Minibinder design against Sinorhizobium psiB

The target is protein psiB from Sinorhizobium sp. BJ1, possibly a single domain of it.

Target sequence: MKNVAYLLDPETTLFRTVEIADGIGLAPIFSLLGCRLVQMIRFDDSHILFLDEDGLRDGITAFTVFDSYPQPLGGKIVLIRGDGSDPLFSPSIKIEAAAVHFQCCRPVLDPVFVTADDVTPKGLILAGGLADLKVRIERRPPMLLDGRHDVYRNHGKGLNS

Starting binder: RRYFRRRGREDGGEEEDDDETDEDYERRVREIVDEIEEFLDELDLSSPENVMKAMQFAVDQMILKVGVYDDDDLQDVLRRVFRRIIRRLRQ

The predicted pose of the binder on its target:
């Protein structure tokens, strides 16, 4: 019997159930994340989050906000039951209940242009008309599959992922 | 209020640290702005594409190193960086 974990990808906003490969220690988690070093954040009394220690890099396109952690989280996130070491087990929380604790975020820069005739007194800027840059953080809840494909394969012996 | 995290290869203790947050934040922001000044030195700022790159770098550094993702706080840093770009272009 194989354990599962929940995998959140803030780039796609998808939050889904994945199988954990057989392995020693945390190797299956490293394989899921595709990284060499992980950081661990406690999700609740029974669950932990794993993510790439260097998940935020220059050129940030997406990140996750977890409501119980003050800093943004970069890269994919694995939620699993355990304390951060062997043994790790399938989550005992429903994926829908876990999802409410995350927001998938994107920083967006919006250039503000003026025509060359609209130079402002503040000593504006480029002859191409770039007068300002506005920043906003787009926030989306994780996307789950609908009821038929929620977090399980289709059948018991016919369960699919 | 801040929460501790643990790393996969090193132990993270569990501590609360709530009495130095504002001064630590301002110090870190000043350090980031100083790094951004060095980045600006490497760019031809007469190019709008390079101005956008510098501003994206500023957003990245605030999120990555300071952990700021509040729109107003990020905008405040961007205004500082934008003013420095303008000052350099006027020289």
């Amino acid at each position: 019997m194989k354990n599962v974990a929940y995998l959140l990808d803030p780039e796609t906003t998808l939050f889904r159930t994945v199988e954990i490969a057989d392995g020693i220690g945390l190797a299956p988690i490293f394989s899921l994340l595709g990284c060499r070093l992980v950081q661990m954040i406690r999700f609740d009394d029974s669950h932990i989050l794993f993510l790439d220690e260097d998940g935020l890099r220059d050129g940030i396109t997406a990140f996750t906000v977890f409501d119980s952690y003050p800093q943004p989280l970069g890269g994919k996130i694995v939620l699993i039951r355990g304390d951060g070491s062997d043994p790790l087990f399938s989550p005992s929380i429903k994926i829908e209940a876990a999802a409410v604790h995350f927001q998938c975020c994107r920083p967006v820069l919006d250039p503000v242009f003026v025509t060359a005739d609209d130079v402002t007194p503040k000593g504006l800027i480029l002859a191409g008309g770039l007068a300002d840059l506005k920043v906003r953080i787009e926030r989306r809840p994780p996307m789950l599959l609908d009821g038929r494909h929620d977090v399980y394969r289709n059948h018991g012996k016919g369960l699919n992922s | 209020r801040r929460y501790f995290r643990r790393r996969g290869r090193e132990d993270g203790g569990e501590e609360e640290d709530d009495d130095e947050t504002d001064e630590d934040y301002e110090r870190r922001v000043r350090e980031i702005v100083d790094e951004i000044e060095e980045f600006l030195d490497e760019l031809d700022l007469s190019s709008p594409e390079n101005v956008m790159k510098a501003m994206q770098f500023a957003v990245d550094q605030m999120i990555l190193k300071v952990g700021v993702y509040d729109d107003d706080d990020l905008q405040d840093v961007l205004r500082r960086v934008f003013r420095r770009i303008i000052r350099r272009l006027r020289q």

All structures and binding changes here were predicted by a computational model, and none was measured.

1. Y69D/D71G ranked far worse than the starting design, which remained the reference. Binder Tyr69, in the loop before helix 3, had rested on target Phe63, Val65 and Pro72, and aspartate no longer reached Pro72. On helix 3, Asp71 had packed against target Arg136 and hydrogen-bonded to the Ile137 backbone, whereas glycine only grazed Val135 and Ile137. The pose shifted, and either mutation could have been responsible.

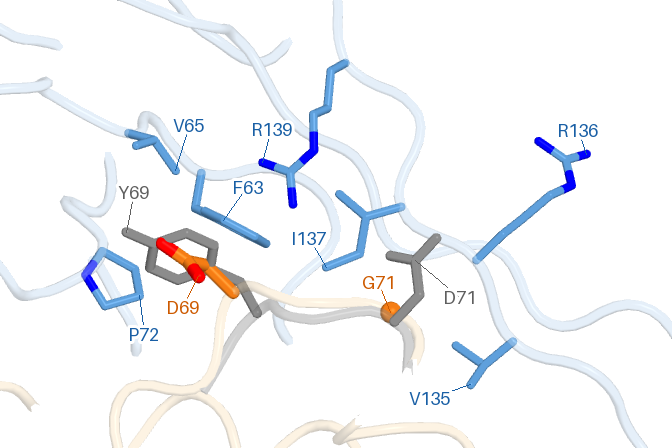
Y69D/D71G near target Phe63, Val65, Pro72, Arg136 and Ile137, with old side chains in gray, new ones in orange and target residues in blue. The close-ups each come from a single predicted structure, whose polar contacts are dashed; the discussion ignores those that don't recur across predictions.

2. With V51I/Y69D, predicted affinity fell sharply. Binder Val51, on helix 2, had touched target Leu126 and Leu130, but the larger isoleucine met Ala127 instead. Asp69 made no lasting contact, giving up both the tyrosine's packing and its backbone hydrogen bond to target Arg139. The binder also moved, and the two mutations could not be judged separately.

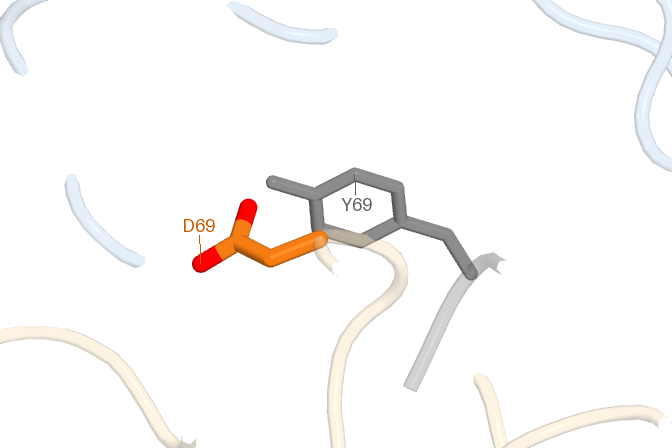
Y69D with the old binder overlaid on the new pose, where no target residue is near enough to be drawn.

3. Y3H/M55L underperformed the reference in silico by a wide margin. Neither residue at binder position 3 had a stable contact. On helix 2, Leu55 lay against target Leu133 as methionine had, but the pose changed and the binder lost its Val51 contact with target Leu130 and its Gln61 hydrogen bond to target Asp58. Branched leucine may have fitted less well than flexible methionine, although this pair did not isolate it.

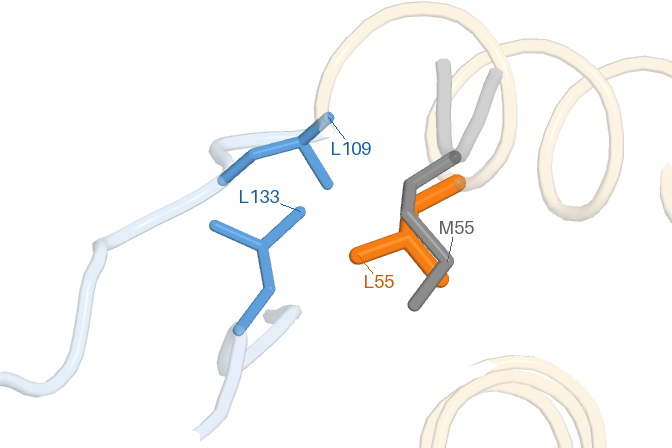
M55L beside target Leu109 and Leu133.

4. I63F ranked much worse. Binder Ile63, on helix 2, had nestled among target Ile60, Phe63, Pro72 and Pro107. With phenylalanine there, the complex could not be placed with confidence, so the new contacts were unknown. The ring was probably too bulky for this hydrophobic pocket.

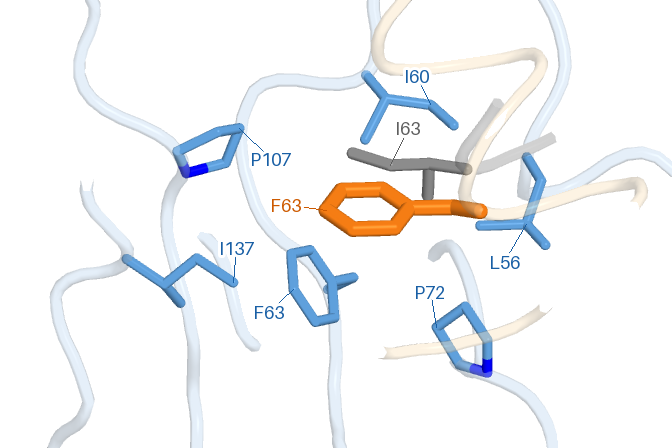
I63F among target Ile60, Phe63, Pro72 and Pro107.

5. Y69D alone lowered predicted affinity steeply. The aspartate again had no persistent contact. Neighboring binder Val68 took over the packing on target Phe63 and the backbone bond to Arg139, while binder Val51 lost target Leu126 and Leu130. A short, charged side chain seemed a poor substitute for an aromatic ring on this nonpolar patch, which could account for much of the loss in designs 1 and 2.

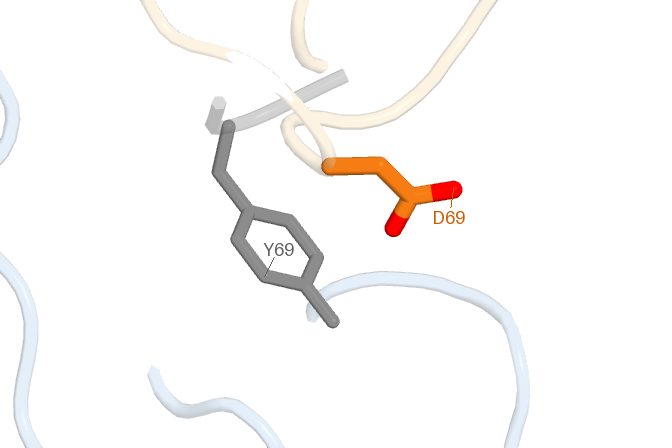
Y69D with the old binder superimposed on the new pose and no target residue within drawing range.

6. R2I/D71S ranked worse than the reference. Binder Ser71 preserved the hydrogen bond to the target Ile137 backbone but lost the packing on Arg136. Near the binder's N-terminus, Ile2 touched target Phe30, where arginine had had no regular partner. An acidic residue may suit the neighborhood of Arg136 better than a small neutral one, but the effect of R2I was not separated out.

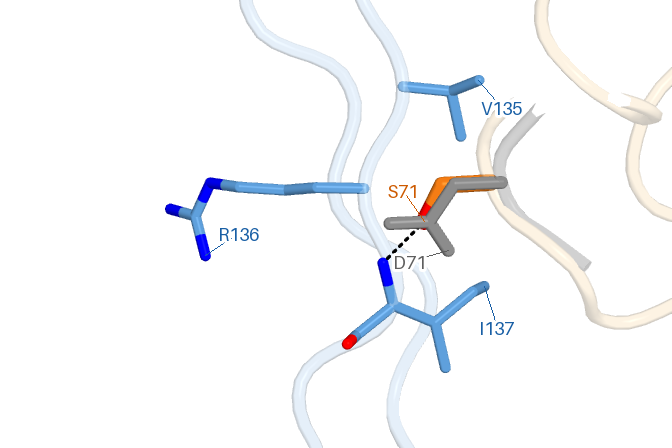
D71S next to target Val135, Arg136 and Ile137.

7. Q56R/L64Y outperformed the starting design in silico and became the reference. Both positions lie on binder helix 2. Arg56 kept the glutamine's packing on target Leu109 and added a hydrogen bond to the Ile60 backbone, an interaction that suits a long side chain with a donor at its tip. Binder Tyr64 covered target Arg57 as well as Leu56, which leucine had already touched. Either addition could explain the gain, which came despite binder Val51 losing target Leu126.

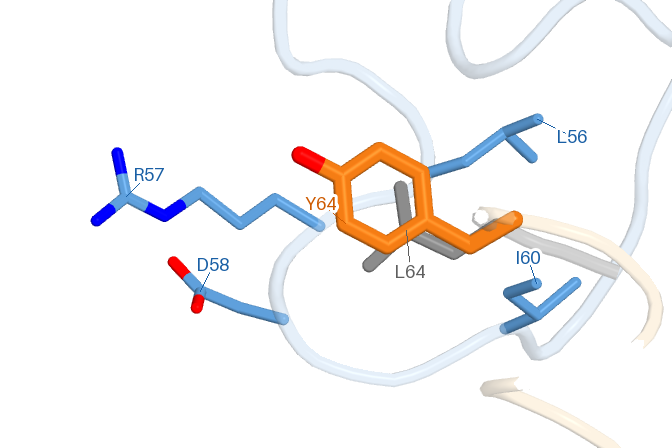
L64Y alongside target Leu56, Arg57, Asp58 and Ile60.

8. Q75L caused a large drop in predicted affinity against the new reference. Binder Gln75, on helix 3, had hydrogen-bonded to the backbone of target Leu133 and Val135 and packed on Lys134 and Val135. Leucine retained only the Val135 packing, and binder Asp60 also lost its bond to the target Ile60 backbone. An amide can pair with the exposed backbone of a strand, so a hydrocarbon probably left those groups without a partner.

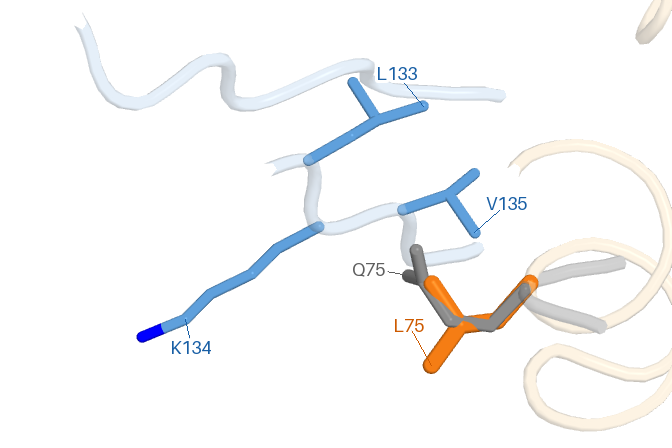
Q75L against the target strand of Leu133, Lys134 and Val135.

9. V59L/L78Y ranked far below the reference. Binder Val59, on helix 2, had brushed target Pro107, Leu109 and Val135, and Leu78, on helix 3, had packed on that same Val135. No reliable pose emerged for the mutant. Enlarging two residues that faced one spot may have crowded it, though either alone might have been enough.

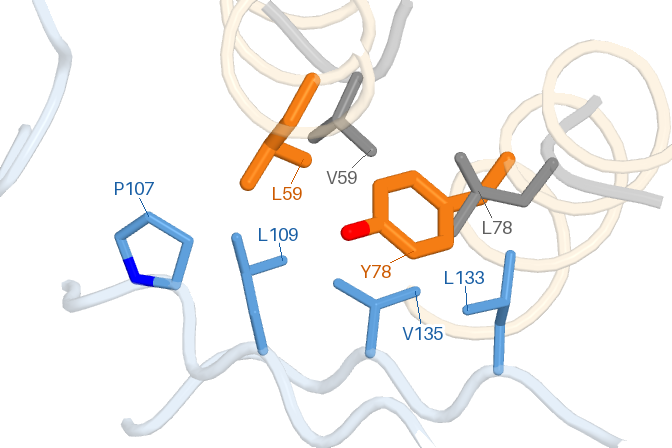
V59L/L78Y near target Pro107, Leu109, Leu133 and Val135.

10. Predicted affinity fell with F82I/I86W, both on binder helix 3. Phe82 had lain against target Ala131 and Asp132, while isoleucine touched Leu126 and Asp132. Binder Trp86 hydrogen-bonded to the target Gly123 backbone and packed on Gly123 and Leu124, but gave up the Leu126 contact that Ile86 had made. The pose shifted, perhaps to accommodate the large indole, and neither mutation could be singled out.

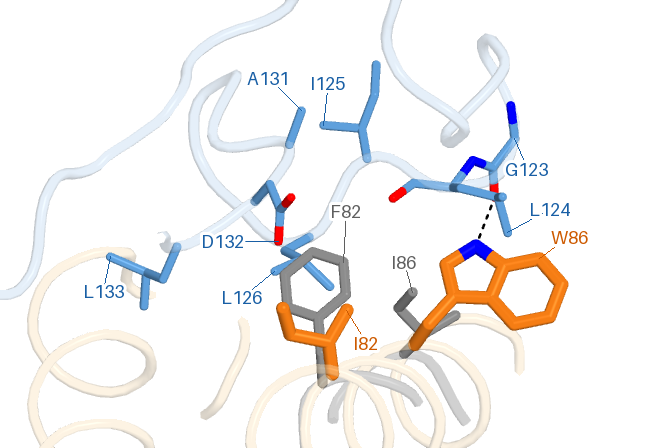
F82I/I86W with target Gly123, Leu124, Leu126, Ala131 and Asp132.

11. I63L underperformed in silico. Binder Leu63 still met target Ile60 and Phe63, but it lost Pro72 and Pro107, and the binder changed position. Leucine is the same size as isoleucine and branches farther from the backbone, so the pocket appeared to select for shape as well as hydrophobicity.

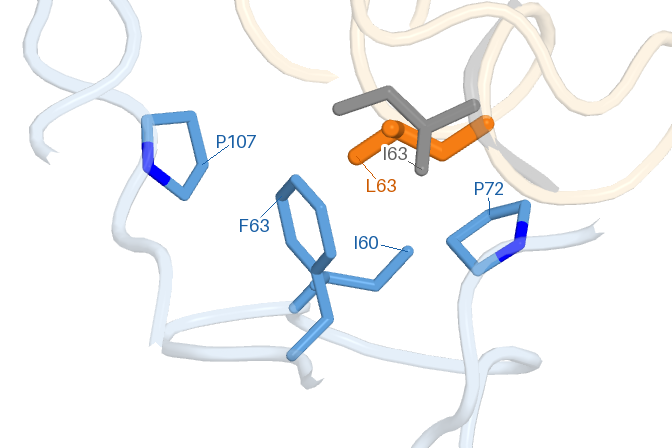
I63L surrounded by target Ile60, Phe63, Pro72 and Pro107.

12. R56L ranked far worse. Binder Leu56 maintained the packing on target Leu109 but could not hydrogen-bond to the Ile60 backbone, and a new contact between binder Val59 and target Pro107 did not compensate. This suggested that the arginine's polar tip mattered. It did not settle the credit for design 7, since the residue replaced there was glutamine.

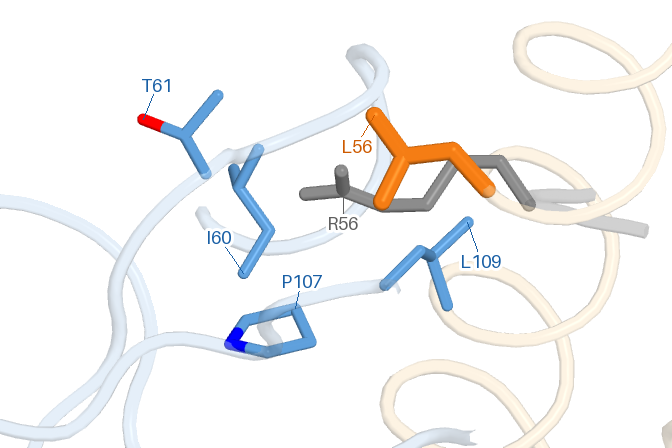
R56L near target Ile60, Thr61, Pro107 and Leu109.

13. For R1D/I63A, predicted affinity was much lower. The mutant gave no trustworthy pose. Binder Arg1 had made no stable contact, whereas Ile63 had filled the pocket of target Ile60, Phe63, Pro72 and Pro107. A cavity left by the small alanine was the likelier cause, although the charge reversal at position 1 was not tested alone.

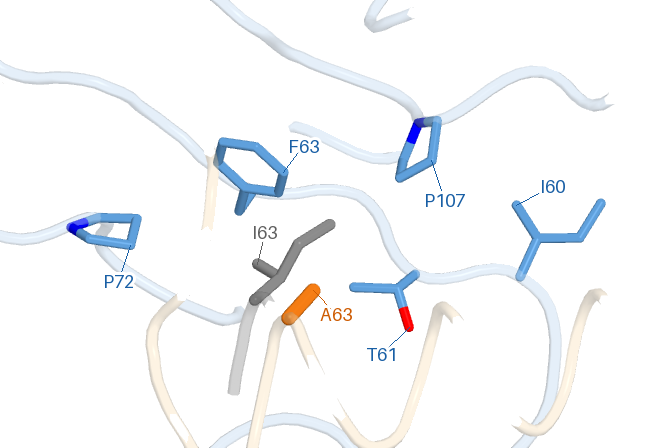
I63A with target Ile60, Phe63, Pro72 and Pro107.

14. R1Q/F82Y ranked about level with the reference and was not carried forward. Binder Tyr82 kept target Ala131, lost Asp132 and formed a hydrogen bond to the Leu130 backbone. Binder Gln1 touched the target's own Tyr69. The gains and losses may have canceled, and position 82 appeared able to accept a polar group.

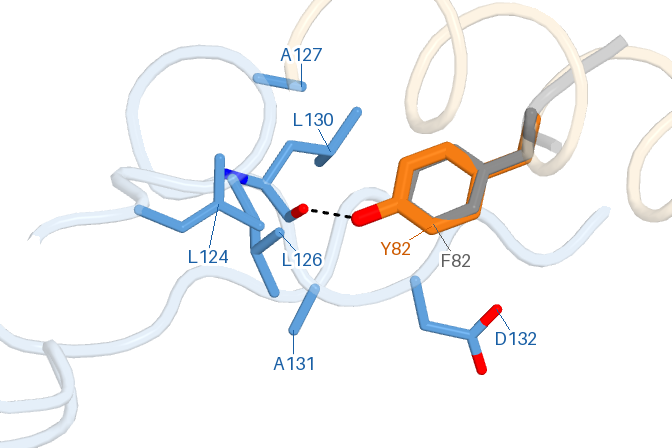
F82Y beside target Leu126, Leu130, Ala131 and Asp132.

15. S47L lowered predicted affinity. In the loop before binder helix 2, serine and leucine alike made only glancing contact with target Ala127, so the contacts did not explain the result. The pose did shift. Serine often caps the start of a helix, and losing such a cap was one possible cause.

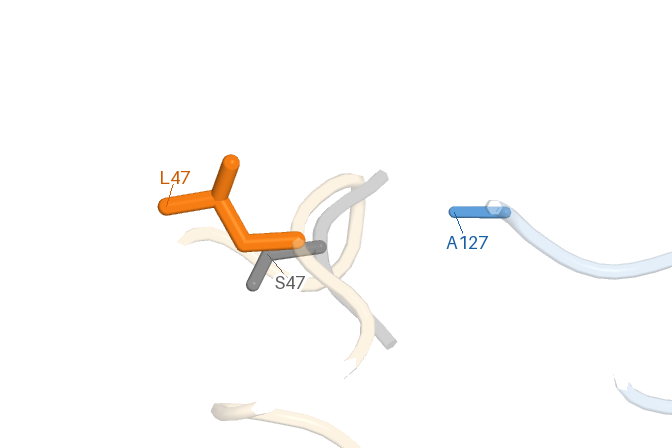
S47L near target Ala127.

16. F82K ranked better and became the reference, retaining Q56R/L64Y. Binder Lys82 gave up the phenylalanine's contact with target Ala131, packed on Leu126 and Asp132, and formed a salt bridge with Asp132. Binder Val51 regained target Leu126, while binder Asp60 lost its bond to the target Ile60 backbone and Asp71 lost some packing on target Ile137. Lysine probably suited this mixed surface by laying its hydrocarbon stem on the leucine and offering the aspartate a charge that phenylalanine, isoleucine and tyrosine lacked.

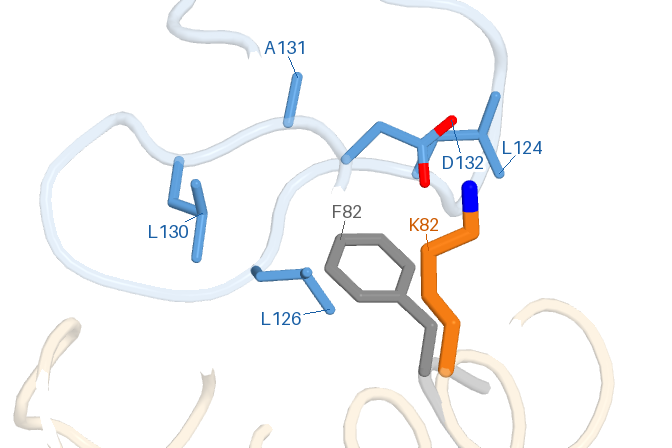
F82K among target Leu126, Leu130, Ala131 and Asp132.

17. D71E left predicted affinity essentially unchanged and was not kept. Binder Glu71 preserved the packing on target Arg136 and the bond to the Ile137 backbone, and added packing on Ile137. Binder Asp60 recovered its bond to the target Ile60 backbone, but binder Val59 lost target Leu109 and Val135, and binder Tyr69 lost its backbone bond to target Arg139. The longer acid seemed to be an even trade.

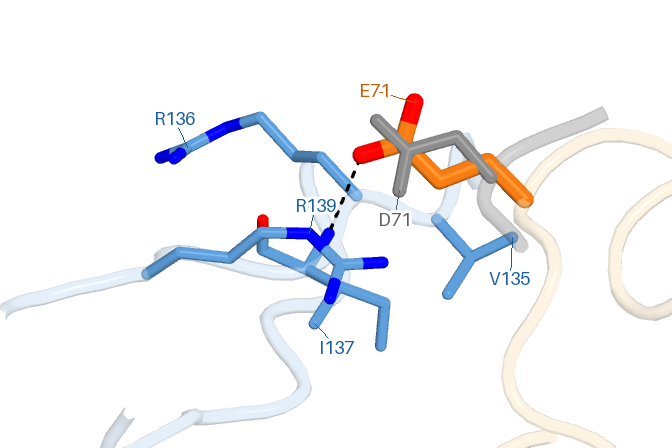
D71E beside target Val135, Arg136, Ile137 and Arg139.

18. M55L/D71E underperformed the reference in silico. Binder Glu71 behaved as in design 17, with the same losses at binder Val59 and Tyr69, and Leu55 still touched target Leu133. The pose shifted, and binder Arg6 gained a backbone hydrogen bond with target Met40. Because D71E alone had been neutral, the decline pointed to M55L, in line with design 3, although the retained Leu133 contact did not reveal why.

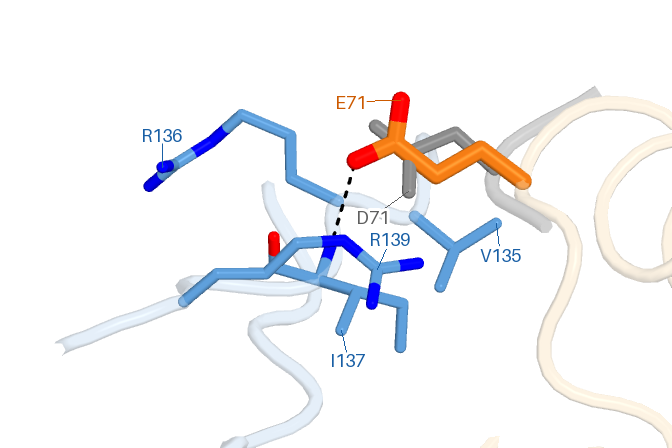
D71E, made together with M55L, near target Val135, Arg136, Ile137 and Arg139.

Design 16 was the best overall. It carried Q56R/L64Y/F82K, ranked far better than the start and had a confidently predicted interface.

Final binder: RRYFRRRGREDGGEEEDDDETDEDYERRVREIVDEIEEFLDELDLSSPENVMKAMRFAVDQMIYKVGVYDDDDLQDVLRRVKRRIIRRLRQ

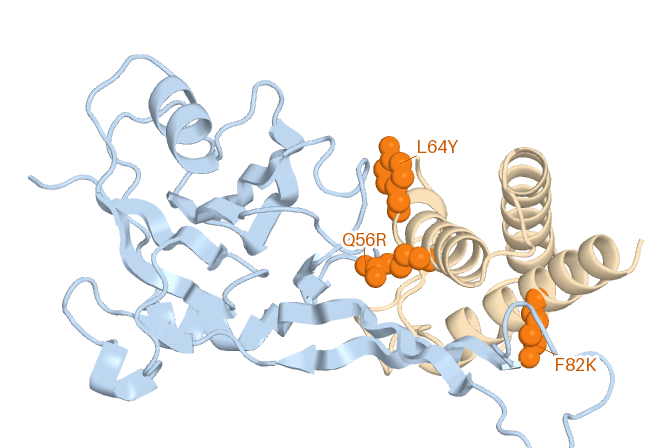
The whole final complex, with the target in pale blue, the binder in pale orange and the side chains that differ from the start as orange spheres.

The predictions favored a binder that covered the target's hydrophobic surface with helices 2 and 3 and their connecting loop, with polar side chains placed at exposed backbone and charged residues. Binder position 63 was best served by isoleucine in the pocket of target Ile60, Phe63, Pro72 and Pro107, and position 69 by tyrosine over target Phe63, Val65 and Pro72. Methionine was preferred at binder position 55, against target Leu133. Binder Val59, Leu74 and Leu78 gathered around target Val135, while Val51, Ile85, Ile86 and Leu89 covered target Leu126, though none of these was varied alone.

Among the polar positions, the model favored binder Gln75 against the backbone of target Leu133 and Val135, Lys82 opposite target Asp132, and either acid at position 71 beside target Arg136. It also favored binder Arg56 reaching the target Ile60 backbone, introduced together with Tyr64 on target Leu56 and Arg57.

The predictions argued against leucine in place of the hydrogen-bonding residues at binder positions 56 and 75, aspartate at 69, leucine at 47, and any tested change of size or shape at 63. Added bulk at 59 and 78 or at 86, and small residues at 71, also fared poorly, but only as parts of paired mutations.